# Tuning a nanobody against a Desulfovibrionaceae nucleotidyltransferase family protein

The surface covered by this nanobody is a helix with exposed hydrophobic side chains, together with a neighbouring strand and several charged residues. It belongs to a nucleotidyltransferase family protein from Desulfovibrionaceae. All structures and binding outcomes here are computed, not measured.

Target: MKPSVRLKTHRVEVERILRKYPMISNVRVFGSVSRNEDMEGSDLDLYVDAAPGTTLFHLGGLREELAALLGVSIDIVTSGTNLHGIMKANLEHDMRPL

Starting nanobody: QVQLVETGGGLVQAGGSLRLSCVASGGTISDYDVGWFRQAPGKERDFVAGIISIDGSIYYQDSVKGRFTISRDNAKNTVYLQMNSLKPEDTAVYYCKAFGLDYDRGGRVTSVWGRGTLVTVSS

Structure prediction before any mutation:
């Protein structure tokens, strides 16, 4: 079952997990899911805002809980970390609200 | 990709001390948030202590505060867990885990576990 379908099916549980991480907000999808091009085996790519003081423990924990819930590989990128030039522009073009 | 190897586990009497080491290779340990976790028989892995890469902040589970000390030696690429005043309930397999960013994949959050080291505390 492809990630976009798993996300829709488990939306209530996803929101419950997100509430455990209040320092992480504005969760958006990008990549193949955002373009409606995902297939079985595709990753679910998430772009998030992290409040000051958010640690990689927090981000890693969220990633692992969502991966366990959805049964898919989860990737997380934060808005504050490293995107430059064309990569940032492409991500901002593709991203959609969760 | 960073790899982690734990050493220093063993059998120790209650009240004794052990020092665990988490040695990193294939990456620089100070770039990672690093934690110690433990798994007692029949239980889930629980957080024990952590050290944050960016500012060196340190966190402990309440049950180990004052007895355990996490530290990092960047020259040796190693994170330590000094365990004092050990109790039988500290018996577990101890794992280190590193959380980082994969800059080759656009800064995606990544993590890796070590293989674990057994600590047995006898009464």
């Amino acid at each position: 079952m492809k990630p976009s379908v798993r996300l829709k099916t488990h939306r209530v549980e996803v929101e419950r997990i997100l509430r455990k991480y209040p320092m992480i907000s504005n969760v958006r999808v990008f990549g193949s899911v955002s373009r409606n091009e995902d297939m079985e085996g595709s990753d679910l790519d998430l772009y998030v805002d992290a409040a000051p003081g958010t640690t990689l423990f927090h981000l890693g924990g969220l990633r692992e809980e969502l991966a366990a819930l959805l049964g898919v590989s989860i990737d997380i990128v934060t808005s504050g970390t490293n995107l430059h030039g064309i990569m940032k522009a492409n991500l901002e073009h593709d991203m959609r609200p969760l | 990709q960073v790899q982690l190897v734990e050493t220093g586990g063993g059998l120790v009497q209650a009240g004794g001390s052990l020092r665990l080491s988490c040695v990193a290779s294939g990456g620089t340990i100070s770039d990672y948030d690093v934690g110690w976790f433990r798994q007692a028989p029949g239980k889930e892995r629980d957080f024990v202590a952590g050290i944050i890469s960016i500012d060196g902040s340190i966190y402990y589970q309440d049950s180990v505060k004052g007895r355990f000390t996490i530290s990092r030696d960047n020259a040796k690429n190693t994170v330590y867990l000094q365990m004092n005043s050990l109790k039988p309930e500290d018996t577990a397999v101890y794992y280190c885990k590193a959380f980082g960013l994969d800059y080759d994949r656009g800064g995606r959050v990544t993590s890796v576990w070590g293989r674990g080291t057994l600590v047995t505390v006898s009464s």

Numbering runs sequentially along each chain, without an antibody scheme. Every mutation is in the nanobody, and each variant is built on and compared with the best design so far. Mutations carry forward only where noted.

## 1. V34→K and G100→L

V34 in CDR1 grazes target F57, and G100 in CDR3 grazes target L56. The pair is predicted to weaken binding. Both new side chains stay just as marginal, so the contacts offer no explanation.

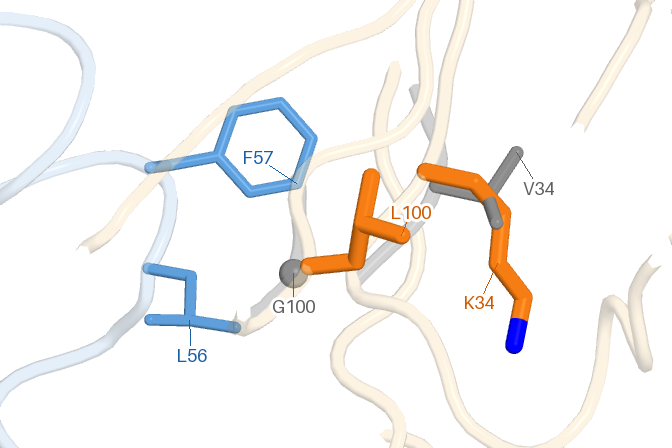
V34→K and G100→L near target L56 and F57, with old side chains gray, new ones orange and target residues blue. Only one of the repeated predictions is pictured each time, with dashes for its possible hydrogen bonds; the discussion ignores those that don't recur across predictions.

## 2. F99→L and T110→I

In CDR3, F99 lies against target L56, F57 and G60, while T110 has no stable partner. Per the model, these mutations impair recognition. L99 no longer reaches target G60, and I110 finds nothing. Nanobody W113 gains target E64, but F47 loses target F57 and D33 loses its hydrogen bond to the target L56 backbone, suggesting a looser hold on the helix.

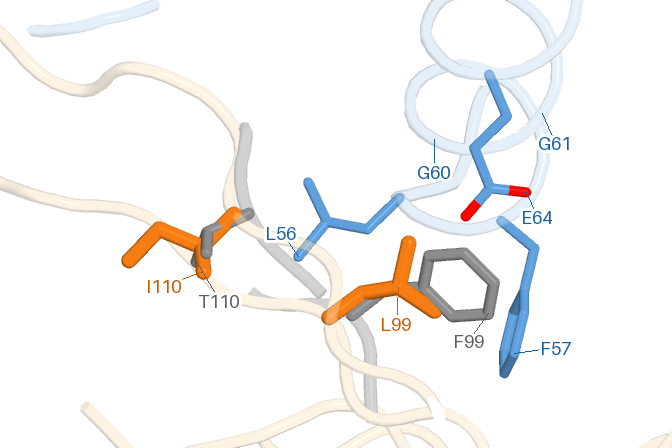
F99→L and T110→I with target L56, F57, G60, G61 and E64.

## 3. G35→I

G35 in CDR1 sits at the edge of target F57. The predicted interaction suffers with isoleucine here. I35 packs against the ring, but nanobody F37 and I52 lose it. The added bulk probably takes up space the ring needs to reach those partners.

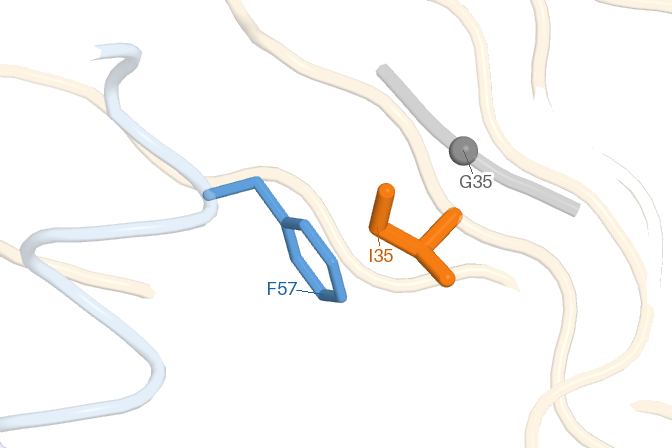
G35→I beside target F57.

## 4. K97→S and F99→L

K97 in CDR3 forms a salt bridge with target E64, and F99 covers target L56, F57 and G60. Modelled binding improves, and both mutations are kept. The pose shifts: S97 makes no lasting contact, L99 retains target L56 and F57, and framework E44 forms salt bridges with target R16 and K20, despite nearing the like-charged E65. The smaller side chains may allow this reseating, though neither can be credited alone.

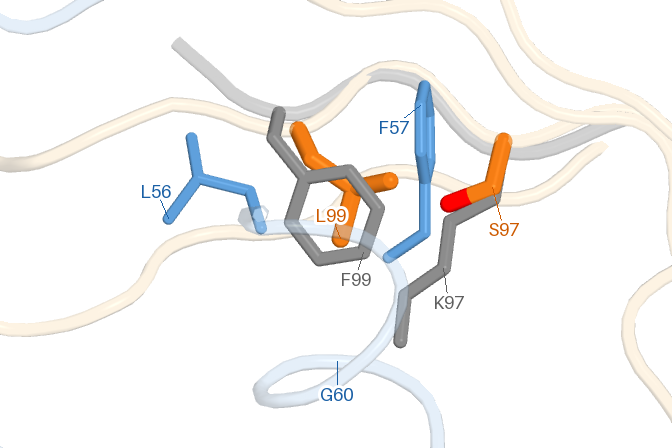
F99→L and K97→S with target L56, F57 and G60, the old binder laid onto the new pose.

## 5. D55→F

In the new pose, D55 in CDR2 hydrogen-bonds to target H84. With phenylalanine here, the nanobody is expected to underperform the best design so far. F55 finds no partner, nanobody Y59 also loses target H84, and I54 leaves target G85. The aspartate's polar contact seems to help hold CDR2 against this target loop.

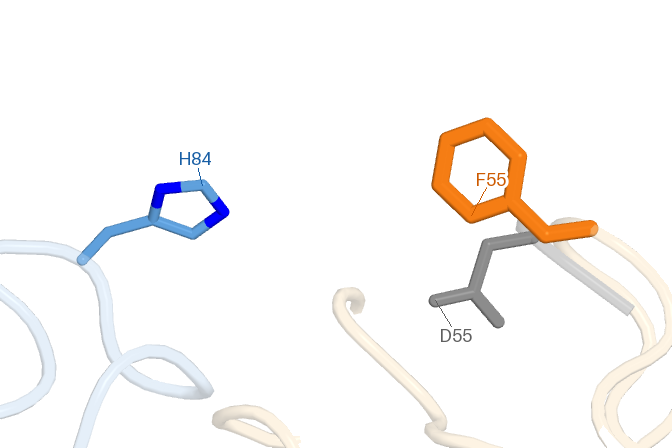
D55→F beside target H84.

## 6. S111→N

S111 in CDR3 now hydrogen-bonds to target R63. Swapping in asparagine sharply impairs predicted binding, and the model cannot place the nanobody reliably. Asparagine can hydrogen-bond too, so its greater size may be the problem this close to the helix.

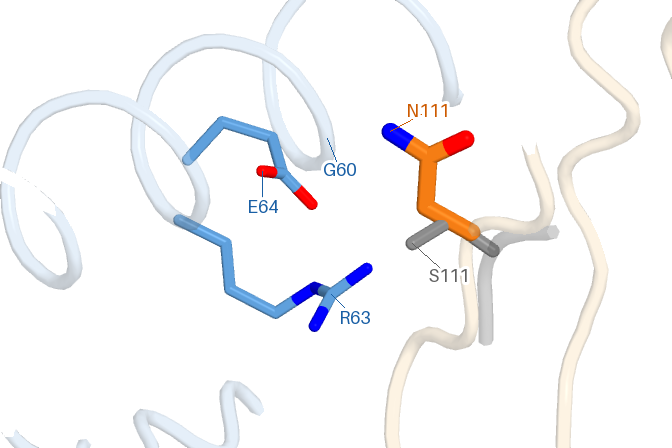
S111→N with target G60, R63 and E64.

## 7. G35→D and G107→D

G35 borders target F57, and G107 in CDR3 makes a backbone hydrogen bond with target T78. The mutations greatly weaken predicted binding, leaving no trustworthy pose. A carboxylate beside the aromatic ring would plausibly be costly, but either aspartate could be responsible.

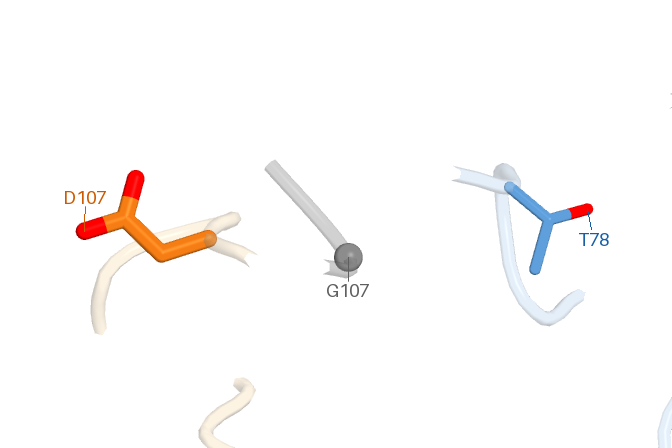
G107→D near target T78, the variant laid onto the earlier design's pose.

## 8. I51→A and G107→H

I51 in CDR2 only brushes target F57, while G107 pairs with the target T78 backbone. Per the model, recognition is impaired. H107 keeps that bond and adds packing on target S79 and L91. However, nanobody D33 and V109 lose target L56, and D104 approaches the like-charged target D94. These costs may outweigh the gain, or A51 may support CDR2 less well.

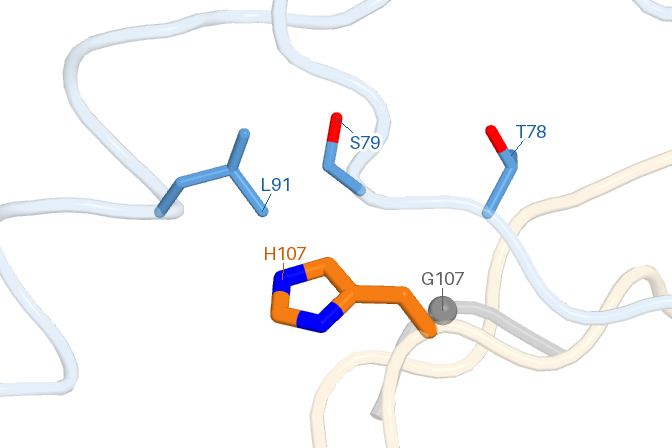
G107→H with target T78, S79 and L91.

## 9. G35→N and L99→I

G35 lies at the rim of target F57, and L99 packs against target L56 and F57. The modelled interaction suffers badly, with no dependable pose. Both mutations could crowd the ring, one by adding a side chain and the other by branching nearer the backbone.

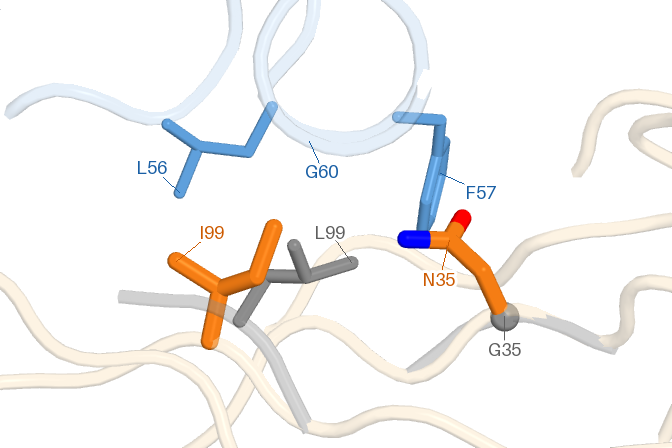
L99→I and G35→N with target L56, F57 and G60, the variant laid onto the earlier design's pose.

## 10. V109→L

V109 in CDR3 touches target L56, L59 and I76, and makes a backbone hydrogen bond with the last of these. Predicted binding improves with leucine, which is carried forward. L109 keeps the bond and the packing on target L59 and I76, trading L56 for R63. Nanobody L101 gains target T78, although E44 loses target R16. The longer side chain probably fills the space between helix and strand better.

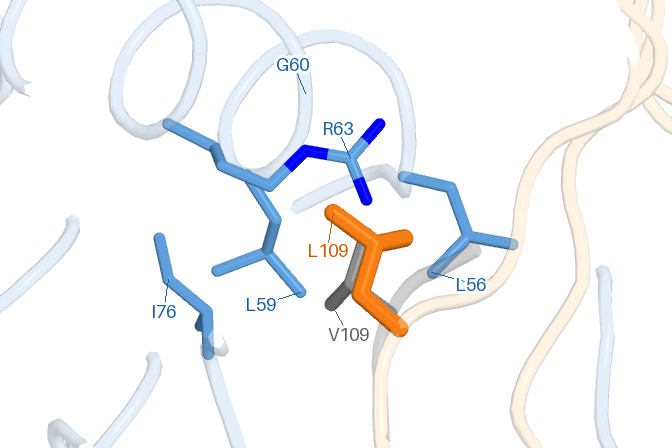
V109→L with target L56, L59, G60, R63 and I76.

## 11. I51→L and Y59→G

I51 is peripheral to target F57, whereas Y59 in CDR2 packs on target T55, F57 and H84 and hydrogen-bonds to the histidine. With these mutations, the nanobody is expected to fall far behind the best design so far. No credible pose emerges. Removing the well-connected tyrosine is the likelier cause, though it is not tested separately.

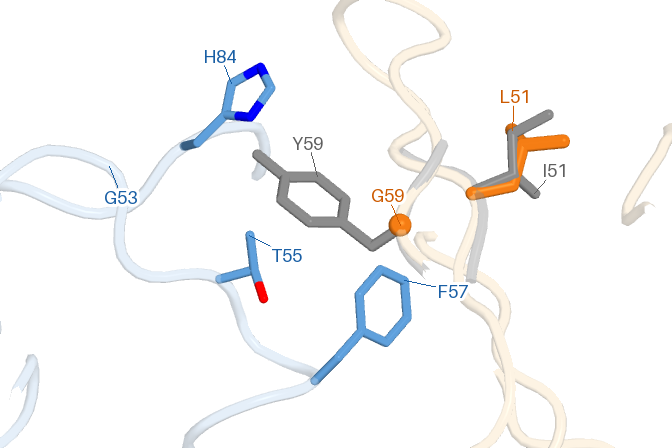
Y59→G and I51→L with target G53, T55, F57 and H84, the variant laid onto the earlier design's pose.

## 12. V34→K and G100→R

V34 and G100 still only skim target F57 and L56, respectively. Swapped in together, lysine and arginine boost predicted binding, and both are kept. Neither engages the target more closely, but nanobody F37 now packs on target F57 and G61, and E44 regains target R16. S111 gives up its bond to target R63. The benefit looks indirect. Variant 1 also carried K34, but with another partner and background, so the comparison cannot single out R100.

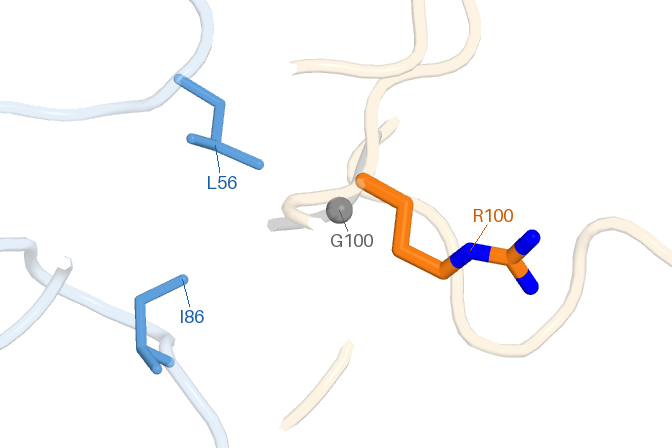
G100→R near target L56 and I86.

## 13. G50→S and L109→I

G50 in CDR2 just reaches target F57. L109 rests on target L59, R63 and I76, pairing with the I76 backbone. Per the model, recognition is severely impaired. The pose shifts, S50 presses on target F57, and I109 loses target I76, with its backbone bonding to target R63 instead. Either crowding at the ring or loss of the strand pairing could account for this.

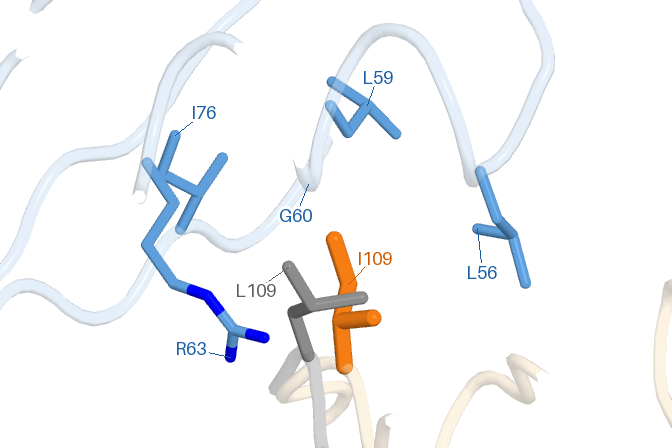
L109→I with target L56, L59, G60, R63 and I76.

## 14. G50→A

Here G50, at the fringe of target F57, changes alone. The predicted interaction suffers heavily. A50 packs on the ring, while nanobody F37 loses target G61 and E44 loses its salt bridges to target R16 and K20. Even a methyl group seems enough to push the framework away, which may also explain much of variant 13.

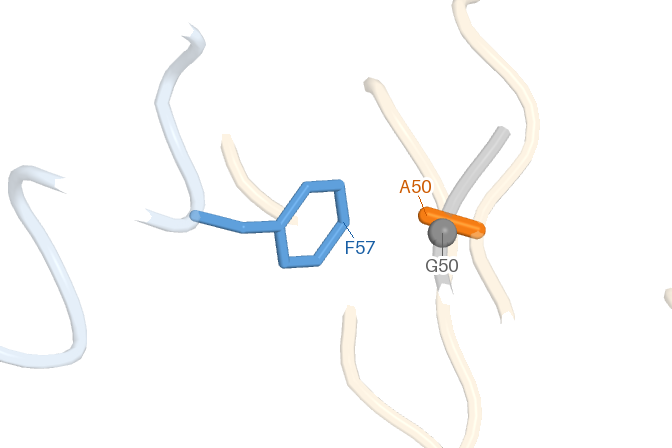
G50→A beside target F57.

## 15. G35→N

G35, also bordering target F57, now receives asparagine with no accompanying mutation. Modelled binding deteriorates steeply, and the pose is unresolved. Hydrophobic, charged and neutral polar replacements have all appeared in poorer variants, suggesting that this position needs the room glycine leaves.

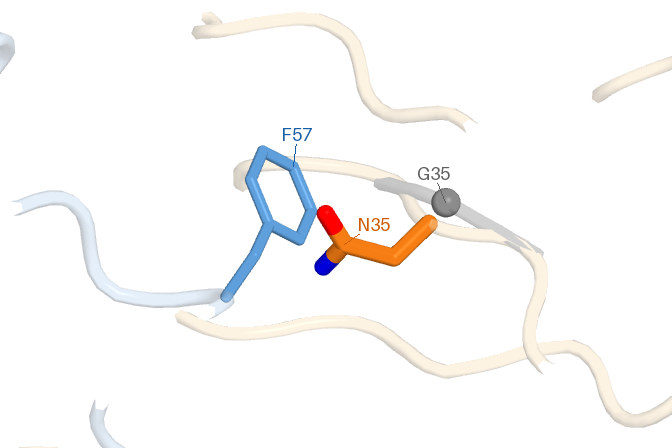
G35→N beside target F57, the variant laid onto the earlier design's pose.

## 16. I54→S and T110→Y

I54 in CDR2 lies on target G85 and M87, while T110 remains unengaged. With this pair, the nanobody is expected to bind less well than the best design so far. Neither new residue holds a contact, and nanobody D55 and Y59 both lose target H84. The isoleucine probably helps pin CDR2 to this loop, though Y110 may contribute to the decline.

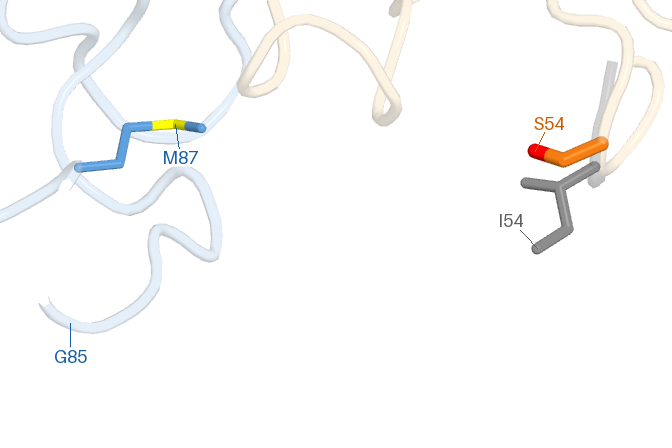
I54→S near target G85 and M87.

## 17. I52→G and G107→V

I52 in CDR2 packs against target T55 and F57, and G107 bonds to the target T78 backbone. The swap impairs predicted binding. V107 preserves its bond and packs on target T78 and S79, but G52 touches nothing steadily. Nanobody I54 loses target G85 and D55 loses target H84, so the gain in CDR3 may not make up for a looser CDR2.

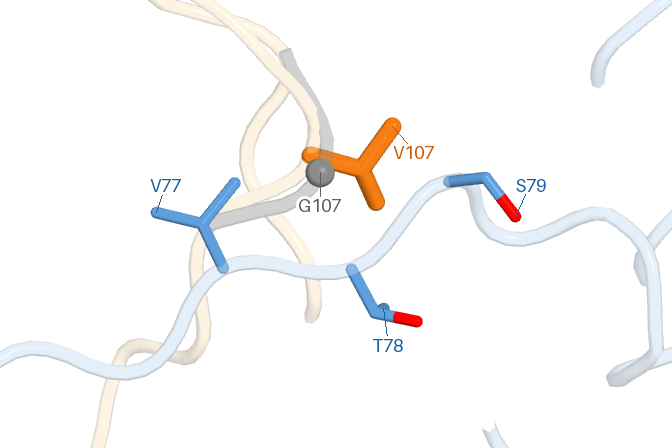
G107→V with target V77, T78 and S79.

## 18. L99→Q and L109→F

L99 covers target L56 and F57, while L109 contacts target L59, R63 and I76. These mutations weaken predicted binding by a wide margin. Q99 keeps its neighbours but puts a polar amide against hydrophobic side chains. F109 spreads onto target L56 and G60 yet loses the backbone bond to target I76. Both changes are plausible liabilities, and their effects cannot be separated.

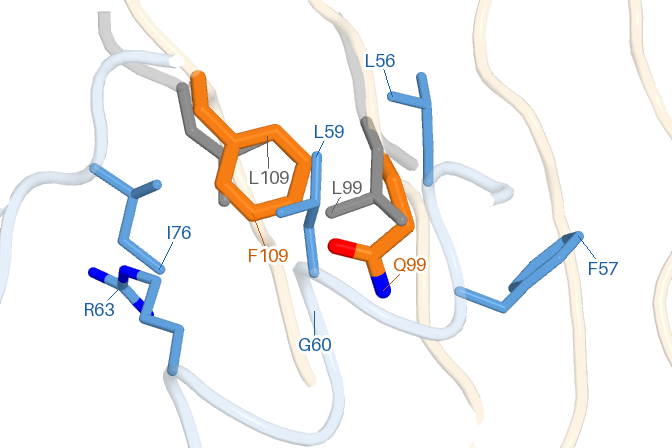
L109→F and L99→Q with target L56, F57, L59, G60, R63 and I76.

## 19. I52→Y

I52 sits against target T55 and F57. Per the model, tyrosine here impairs recognition. Y52 retains target T55 but exchanges F57 for H84, while nanobody D55 loses its bond to that histidine and Y59 loses target T55. The ring appears to intrude on its neighbours, and together with variant 17 this suggests that a mid-sized side chain fits best.

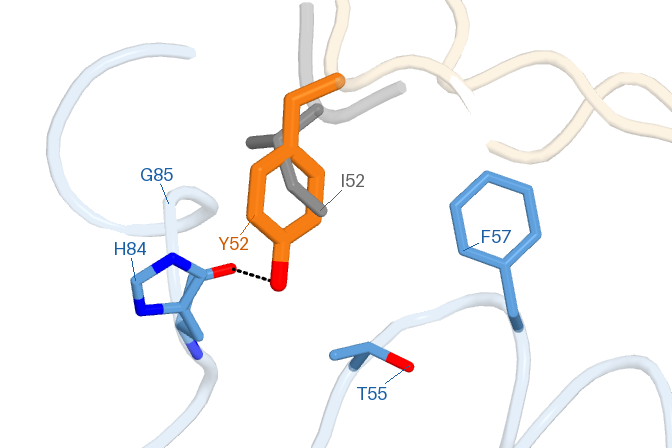
I52→Y with target T55, F57, H84 and G85.

## What the target wants

The best design overall is variant 12, which carries V34→K, K97→S, F99→L, G100→R and V109→L. It is predicted to bind far better than the starting nanobody, with a confidently modelled interface.

Final nanobody: QVQLVETGGGLVQAGGSLRLSCVASGGTISDYDKGWFRQAPGKERDFVAGIISIDGSIYYQDSVKGRFTISRDNAKNTVYLQMNSLKPEDTAVYYCSALRLDYDRGGRLTSVWGRGTLVTVSS

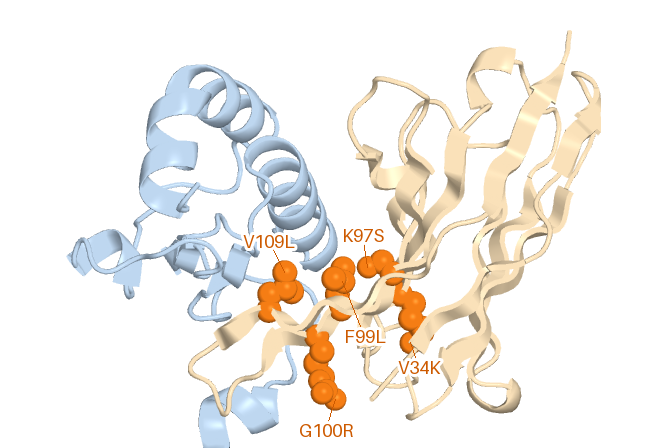
The final complex, with the target pale blue, the nanobody pale orange and side chains that differ from the start as orange spheres.

The predictions favor a hydrophobic cradle around target L56 and F57, built from nanobody F37, F47, I52, L99 and L101, with glycines at 35 and 50 leaving room for the ring. Along the target strand and the loop after it, they favor backbone hydrogen bonds from G107 to target T78 and from L109 to target I76, with that leucine reaching target L59 and R63. At the target H84–M87 loop, they favor hydrophobic I54 alongside the hydrogen-bonding D55 and Y59.

Complementary charges surround this core. Nanobody E44 meets target R16 and K20, R45 meets target E64, and R108 meets target D75, though none of these is mutated directly. Small residues at 97 and 111 and basic ones at 34 and 100 belong to the favored combination without making close contacts.

The predictions argue against side chains at 35 or 50, asparagine at 111, aromatics at 52 or 55, and stripping CDR2 of its contacts. Extra packing at one position is a poor guide, since it repeatedly comes with losses elsewhere in the modelled interface.